Target, an acyl-homoserine-lactone synthase from Halomonadaceae (possibly a single domain of it): MKKMNHGLTTKVVVYDDLSDSKEREIYTVRKEAFVDRRGWDIPTYDGGAWERDQYDDSSSMYIVVETEEHIQGCVRVRPSLIPNVTRGIVSELSLQEDYFLAKVGNGQVWEASRFALKTTRNSSFVRVDGVDIRTVLLFGEMLNLALQNNTSCYEVIVDGLMKKVLSRAKWDLDIVHKGRGSKNESVYYGLLGCSENQYKKMKLLIDKAFGLLV

Starting binder, a 74-residue minibinder: MKNFSKEERKEIKKILRKKLKKFMKENSSNDEDSIQLRKMMLRMFFLVMNALNGEGEDGDDEDDEFLLLYIKLQ

Every structure, contact and ranking described here is computed by a model; none has been measured in an experiment.

## M40F + R43H + D60L

The first step changes two helix 2 residues, M40F and R43H, and one loop residue, D60L. It comes out behind the starting design in the prediction, so the start remains the incumbent. There, M40 rests against the target's V85, R43 forms salt bridges with the target's E111 and E155, and D60 only grazes H177. The model cannot place the triple mutant reliably, so its new contacts are unknown. Histidine is smaller than arginine and usually uncharged, so it probably answers the two acids less well.

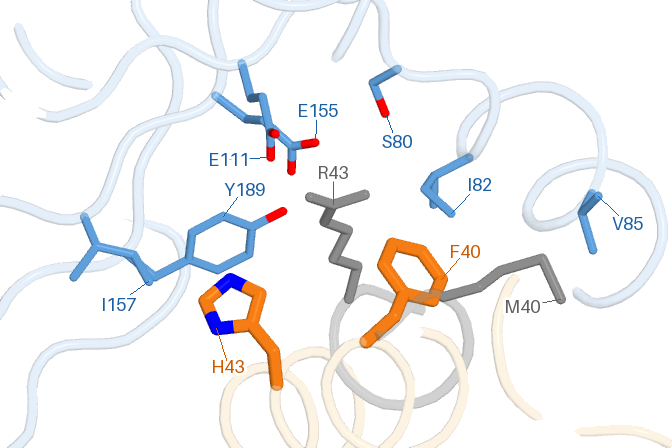
Close-up of M40F and R43H laid onto the earlier design's pose, with the old side chains in gray, the new ones in orange and target residues including V85, E111 and E155 in blue. In every panel, a dashed line is a polar contact in that particular model; the description keeps to bonds found in a majority of the models.

## L16I + K39A + D63P

This step combines L16I in helix 1, K39A in helix 2 and D63P in helix 3. The predicted effect is negative, and the incumbent stays. K39 had hydrogen-bonded to the target's Y55 and lain against it, while L16 and D63 had only slight contact with L93 and H177. Again no trustworthy placement emerges. Alanine has no polar group to offer Y55, which may be part of the problem, but the three mutations are not separated.

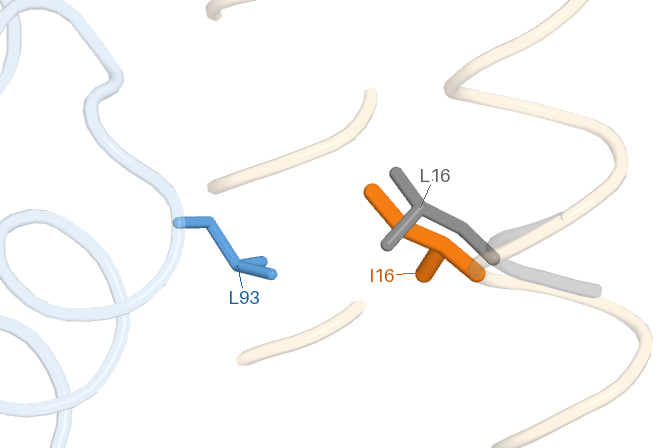
Close-up of L16I beside the target's L93.

## D63H + L67Y + Q74H

Here D63H and L67Y fall in helix 3 and Q74H in the loop at the end of the chain. The trio ranks lower than the incumbent, which is kept. L67 had covered the target's H177, G179 and V187; D63 and Q74 sat at the fringe, Q74 lightly touching D53, Y55, E111 and I157. The mutant's pose is too uncertain to read. One possible cost is the polar hydroxyl that tyrosine brings toward nonpolar V187.

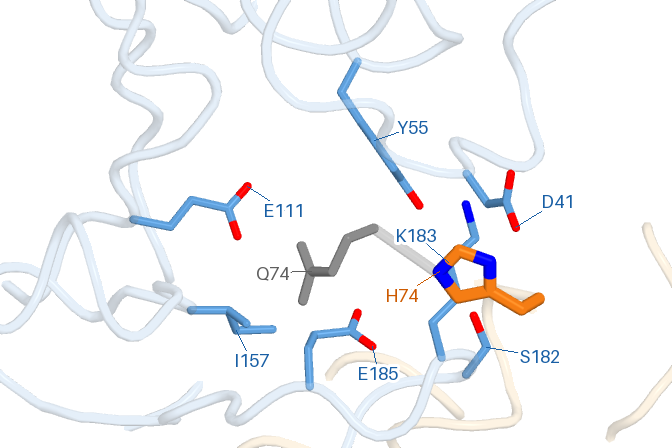
Close-up of Q74H laid onto the earlier design's pose, near the target's Y55, E111 and I157.

## N50D + D61E

N50D is in helix 2 and D61E in helix 3. The pair comes out ahead in the prediction and becomes the incumbent. N50 had hydrogen-bonded to the target's K103 and to the backbone of V176. D50 gives up the backbone bond, keeps its contact with V176 and forms a salt bridge with K103. Position 61 has no steady contact before or after, so the gain more likely comes from putting a negative charge opposite the lysine, though N50D is not tested alone.

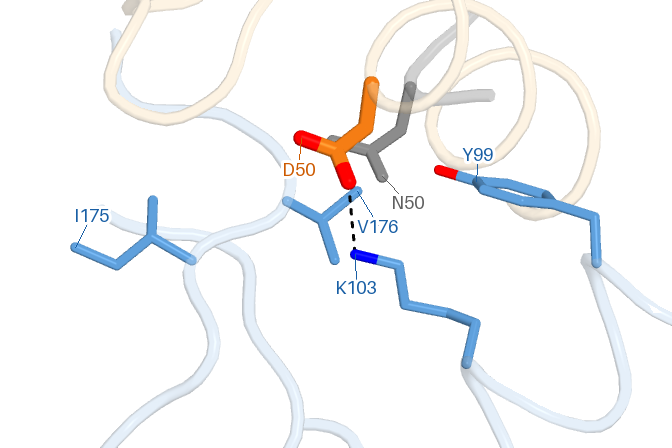
Close-up of N50D near the target's K103 and V176.

## D50E + L67M + Y70Q

One mutation is in helix 2, D50E, and two are in helix 3, L67M and Y70Q. The predicted effect is strongly negative, and the incumbent holds. D50 had its salt bridge with the target's K103, L67 covered H177, G179 and V187, and Y70 lay against I157 and Y189 while hydrogen-bonding to E155. The model finds no dependable pose for the mutant. Glutamine is polar and lacks a ring, so it is probably a poor substitute beside I157 and Y189; the other two mutations may also contribute.

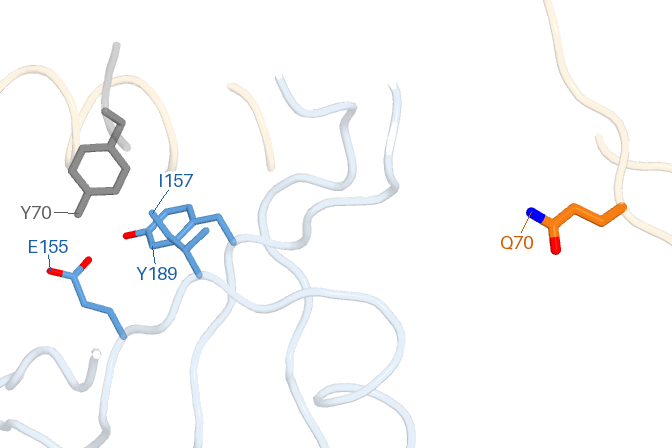
Close-up of Y70Q laid onto the earlier design's pose, near the target's E155, I157 and Y189.

## M40Q + F46E + L47I

All three mutations are in helix 2. Together they rank far lower than the incumbent, which stays. M40 had touched the target's L81, F46 had covered H177 and Y189, and L47 had sat on F100 and V176. Once more the placement cannot be trusted. F46E replaces an aromatic ring with a negative charge on a largely nonpolar face, which is a plausible main cost, although the step does not isolate it.

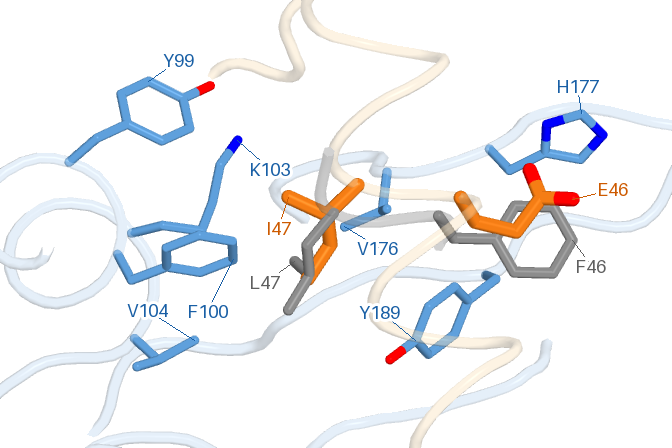
Close-up of F46E and L47I laid onto the earlier design's pose, near the target's F100, V176, H177 and Y189.

## M41A + R43L

Both mutations are in helix 2. This pair ranks higher and is carried forward. M41 has no steady contact in either form. R43 had hydrogen-bonded to the target's S80 and formed salt bridges with E111 and E155; L43 drops all of that and settles against L81, I82 and V85. Leucine's nonpolar side chain suits that greasy patch, which may more than repay the lost charge pairs.

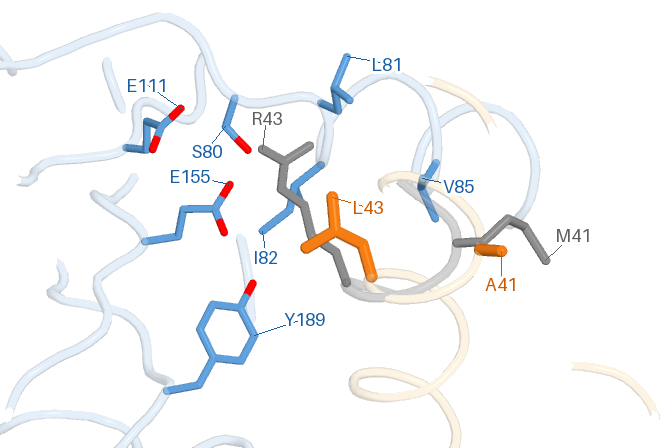
Close-up of M41A and R43L, near the target's L81, I82, V85, E111 and E155.

## E26K + M44L + L68K

The mutations are spread over helix 1 (E26K), helix 2 (M44L) and helix 3 (L68K). The set falls far behind in the prediction, and the incumbent stays. Yet K26 gains a salt bridge with the target's E92. M44 had touched V85 and I89; L44 keeps I89 and adds V90, L95 and F100. K68 loses L68's contact with G181 and only skims R180. These contacts do not account for so large a drop.

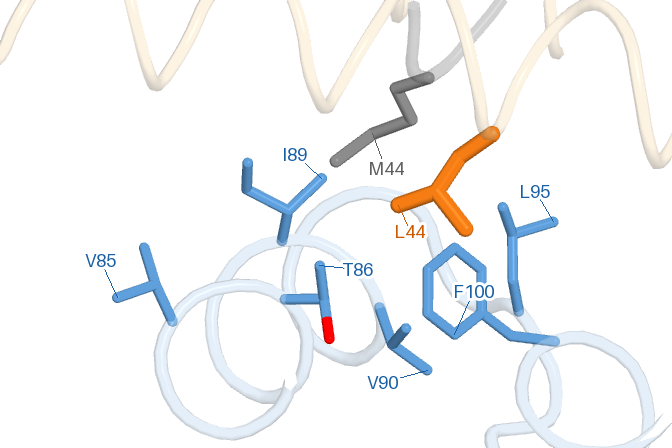
Close-up of M44L, near the target's V85, I89, V90, L95 and F100.

## K39R + L67F + L68K

K39R is in helix 2; L67F and L68K are neighbors in helix 3. The prediction is essentially level, so the incumbent is retained. R39 adds contact with the target's Y55 to that with L81, but sits close to R78. F67 keeps H177 and V187 and gains G179 and Y189. K68 holds G181 and reaches R180. The added aromatic contact may be offset by positive charges facing positive charges.

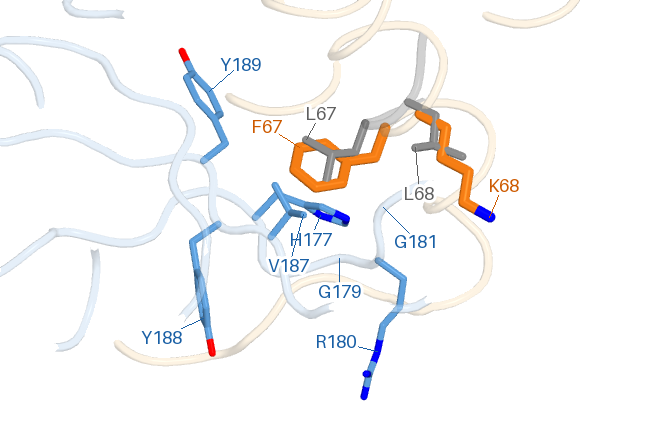
Close-up of L67F and L68K, near the target's H177, R180, G181, V187 and Y189.

## A51L + L68K + Y70F

A51L is in helix 2, with L68K and Y70F in helix 3. The predicted effect is positive, and this becomes the incumbent. L51 keeps A51's contact with the target's Y99 and adds Q96. K68 stays on G181 and gains S182. F70 loses the hydrogen bond to E155 but still lies against I157 and Y189. That hydrogen bond seems dispensable as long as a nonpolar surface remains, though credit for the gain is shared among three mutations.

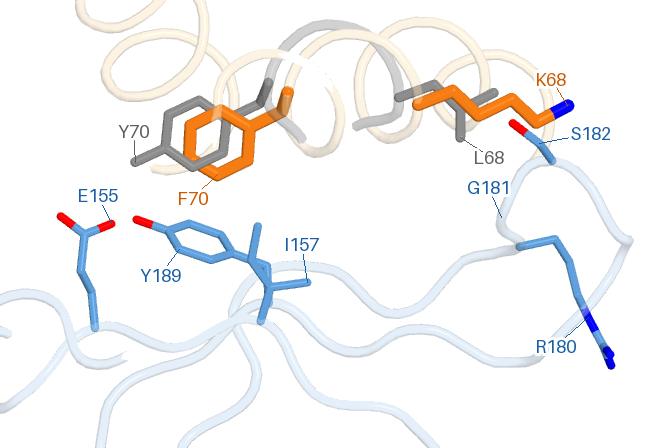
Close-up of L68K and Y70F, near the target's E155, I157, G181, S182 and Y189.

## L43P + K68E

L43P is in helix 2 and K68E in helix 3. The pair ranks far below the incumbent, which remains. L43 had covered the target's L81, I82 and V85; P43 keeps only I82 and picks up Y189. E68 retains S182 but loses G181. Elsewhere, D58 loses its salt bridge with K178, and the backbone of L73 loses its hydrogen bond to Y55. Proline fits poorly inside a helix, which may explain much of the loss, but K68E is not ruled out.

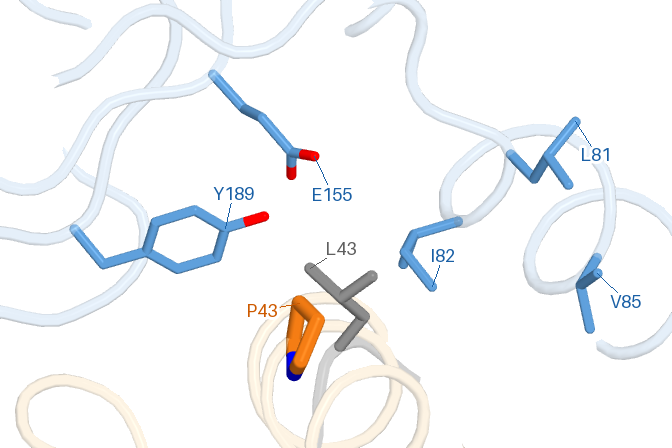
Close-up of L43P, near the target's L81, I82, V85 and Y189.

## K39R + L43R + L67F

K39R and L43R are in helix 2, L67F in helix 3. This step comes out ahead, and all three mutations are carried forward. The binder shifts on the target, so contacts change in several places. R39 now bonds to the target's Y55 and forms a salt bridge with E111, despite lying near R78. R43 trades L43's nonpolar contacts for salt bridges with E111 and E155 and a hydrogen bond to S80. F67 adds Y189 to H177, G179 and V187. Two arginines beside two acids offer a sensible charge match, but the step does not separate them from the new ring.

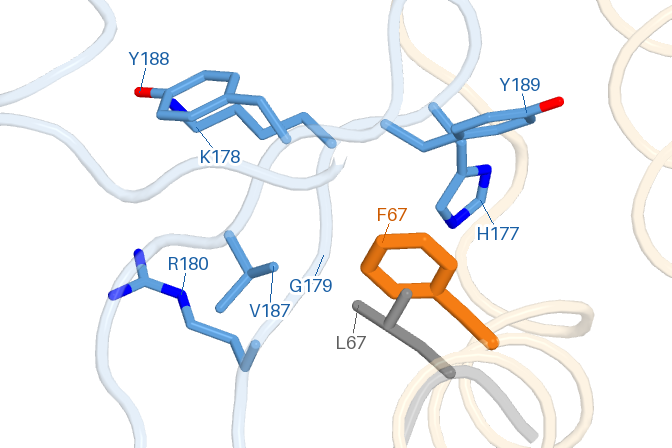
Close-up of L67F, near the target's H177, G179, V187 and Y189.

## Q36D + E55P + F70L

Q36D is in helix 2, E55P in a loop and F70L in helix 3. The trio ranks higher and becomes the incumbent. The pose shifts again. Q36 had no steady contact, whereas D36 hydrogen-bonds to the target's Y55 and rests against it. P55 barely reaches Y99. L70 keeps I157 but gives up Y189. The new polar contact at Y55 is the clearest addition, though the gain cannot be assigned to it alone.

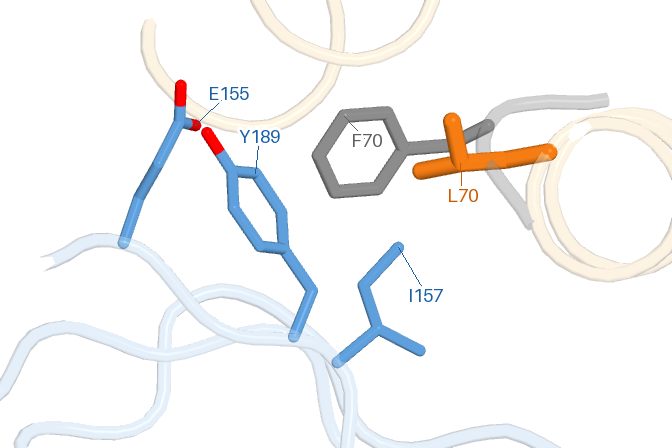
Close-up of F70L, near the target's I157 and Y189.

## D36E + L52T

Both mutations are in helix 2. The predicted ranking hardly moves, so the incumbent stays. E36 repeats D36's hydrogen bond and contact with the target's Y55. T52 leaves most of L52's contact with L95 behind. Either acid seems to serve at 36, where charge and polarity may matter more than length.

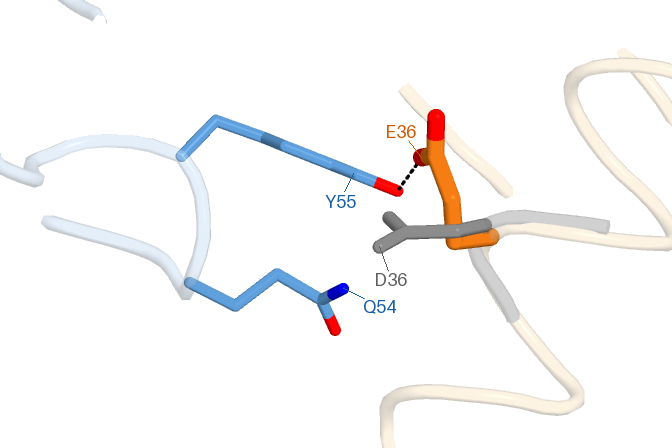
Close-up of D36E, near the target's Q54 and Y55.

## L20A + M44L + G59E

L20A is in helix 1, M44L in helix 2 and G59E in a loop. The predicted effect is strongly negative, and the incumbent holds. Position 20 touches nothing before or after, and position 59 only brushes the target's H177 in both forms. L44 keeps V85 and I89 and even adds T86. Elsewhere, the backbone of E32 loses its hydrogen bond to Q54, and R43 leaves I82. The contacts do not explain the size of the loss.

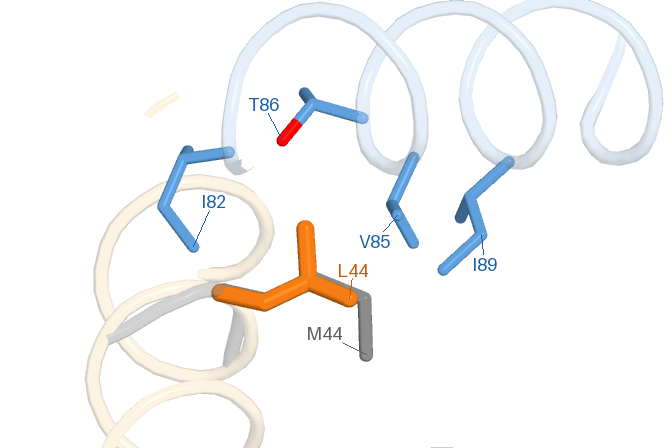
Close-up of M44L, near the target's V85, T86 and I89.

## L37K + V48A

Both mutations are in helix 2. The result is a near tie, and the incumbent is kept. Position 37 makes no steady contact in either form. V48 had rested on the target's I89, and the smaller A48 loses it. Meanwhile K19 forms a salt bridge with E92 and M44 reaches I82, which may balance that modest nonpolar loss.

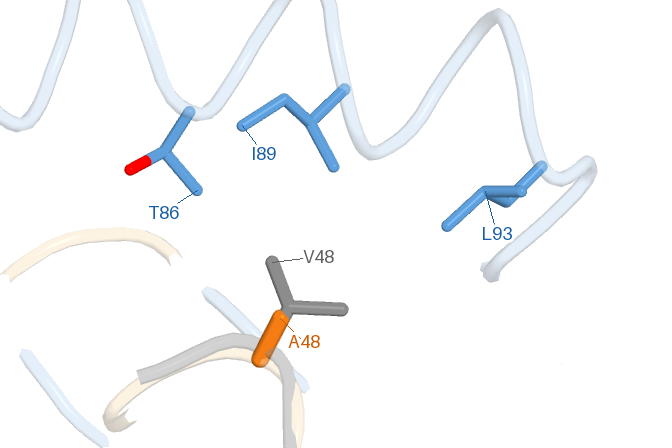
Close-up of V48A, near the target's I89.

## D36Q + F67L

D36Q is in helix 2 and F67L in helix 3. The pair comes out far behind in the prediction, leaving the incumbent in place. Q36 merely brushes the target's Y55, without D36's hydrogen bond. L67 still covers H177, G179 and V187 but loses Y188 and Y189. E32 also lets go of Q54. Losing the acid and losing the aromatic ring are both plausible causes, and the step cannot divide the blame.

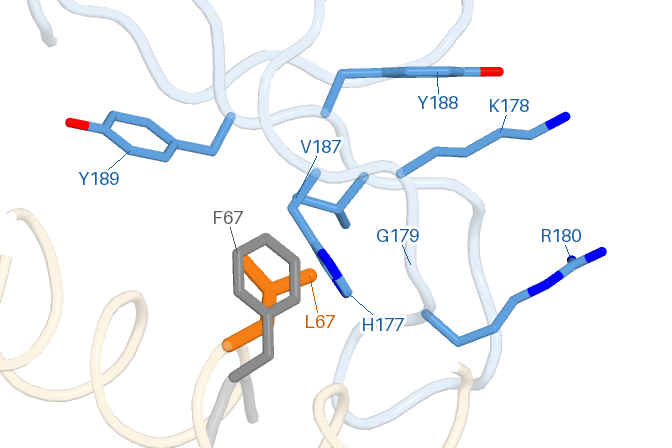
Close-up of F67L, near the target's H177, V187, Y188 and Y189.

## L51A + G59E

L51A is in helix 2 and G59E in a loop. The prediction shows no real change, so the incumbent stands. L51 had covered the target's Y99, F100 and K103; A51 keeps F100, turns to V90 and L95, and its backbone bonds to that of Q96. E59 rests on H177 and hydrogen-bonds to the backbone of K178. These gains may compensate for the smaller side chain at 51.

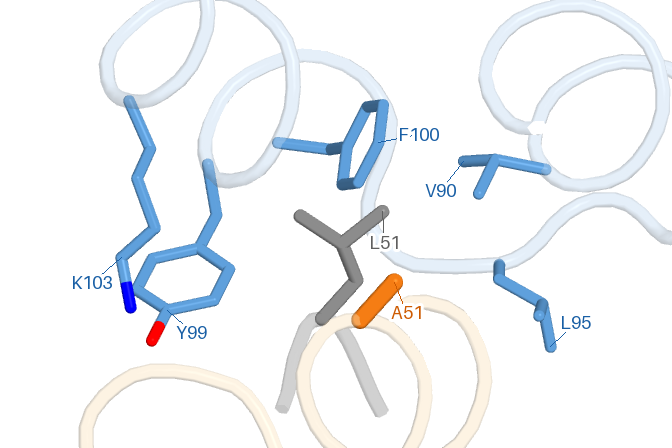
Close-up of L51A, near the target's V90, L95, Y99, F100 and K103.

## The final design

The best design overall is the one formed at Q36D + E55P + F70L, and it ranks far above the start in the prediction. Its sequence: MKNFSKEERKEIKKILRKKLKKFMKENSSNDEDSIDLRRMALRMFFLVMDLLNGPGEDGDEEDDEFFKLLIKLQ

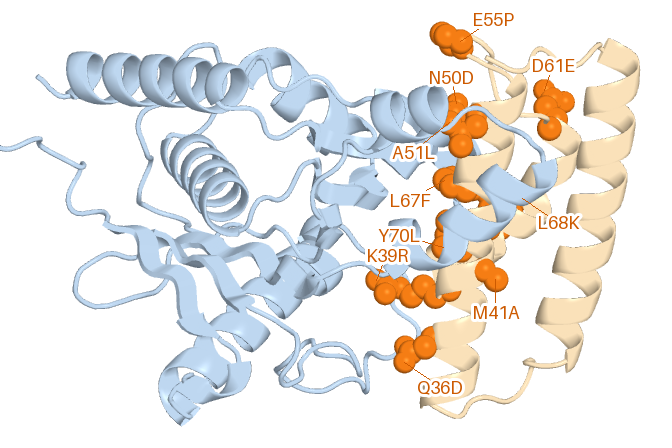
The whole final complex, with the target in pale blue, the binder in pale orange and the side chains that differ from the start as orange spheres.

## What this target wants from a binder

The predictions favor a helix 2 that carries both charge and grease. An acid at 50 suits the target's K103, with aspartate the form that succeeds; glutamate appears only in a failed combination. An acid at 36 suits Y55, and aspartate and glutamate look interchangeable. Arginine at 39 and 43 matches E111 and E155, although leucine at 43 also does well against L81, I82 and V85. Histidine and proline at 43 appear only in losing sets.

Methionine at 44 is worth keeping: both steps with leucine there fall far behind, though always with other mutations and without a clear contact-based reason. F46 covers H177 and Y189, and a charge there is a poor bet. Positions 48, 51 and 52 tolerate smaller side chains.

In helix 3, the predictions favor phenylalanine at 67, over H177, V187 and the tyrosines at 188 and 189, while position 70 wants a nonpolar side chain against I157. Avoid glutamine at 70, and be wary of removing the ring at 67 or the acid at 36; those two losses were only seen together. Lysine at 68 is acceptable in the right company, but its benefit is unproven.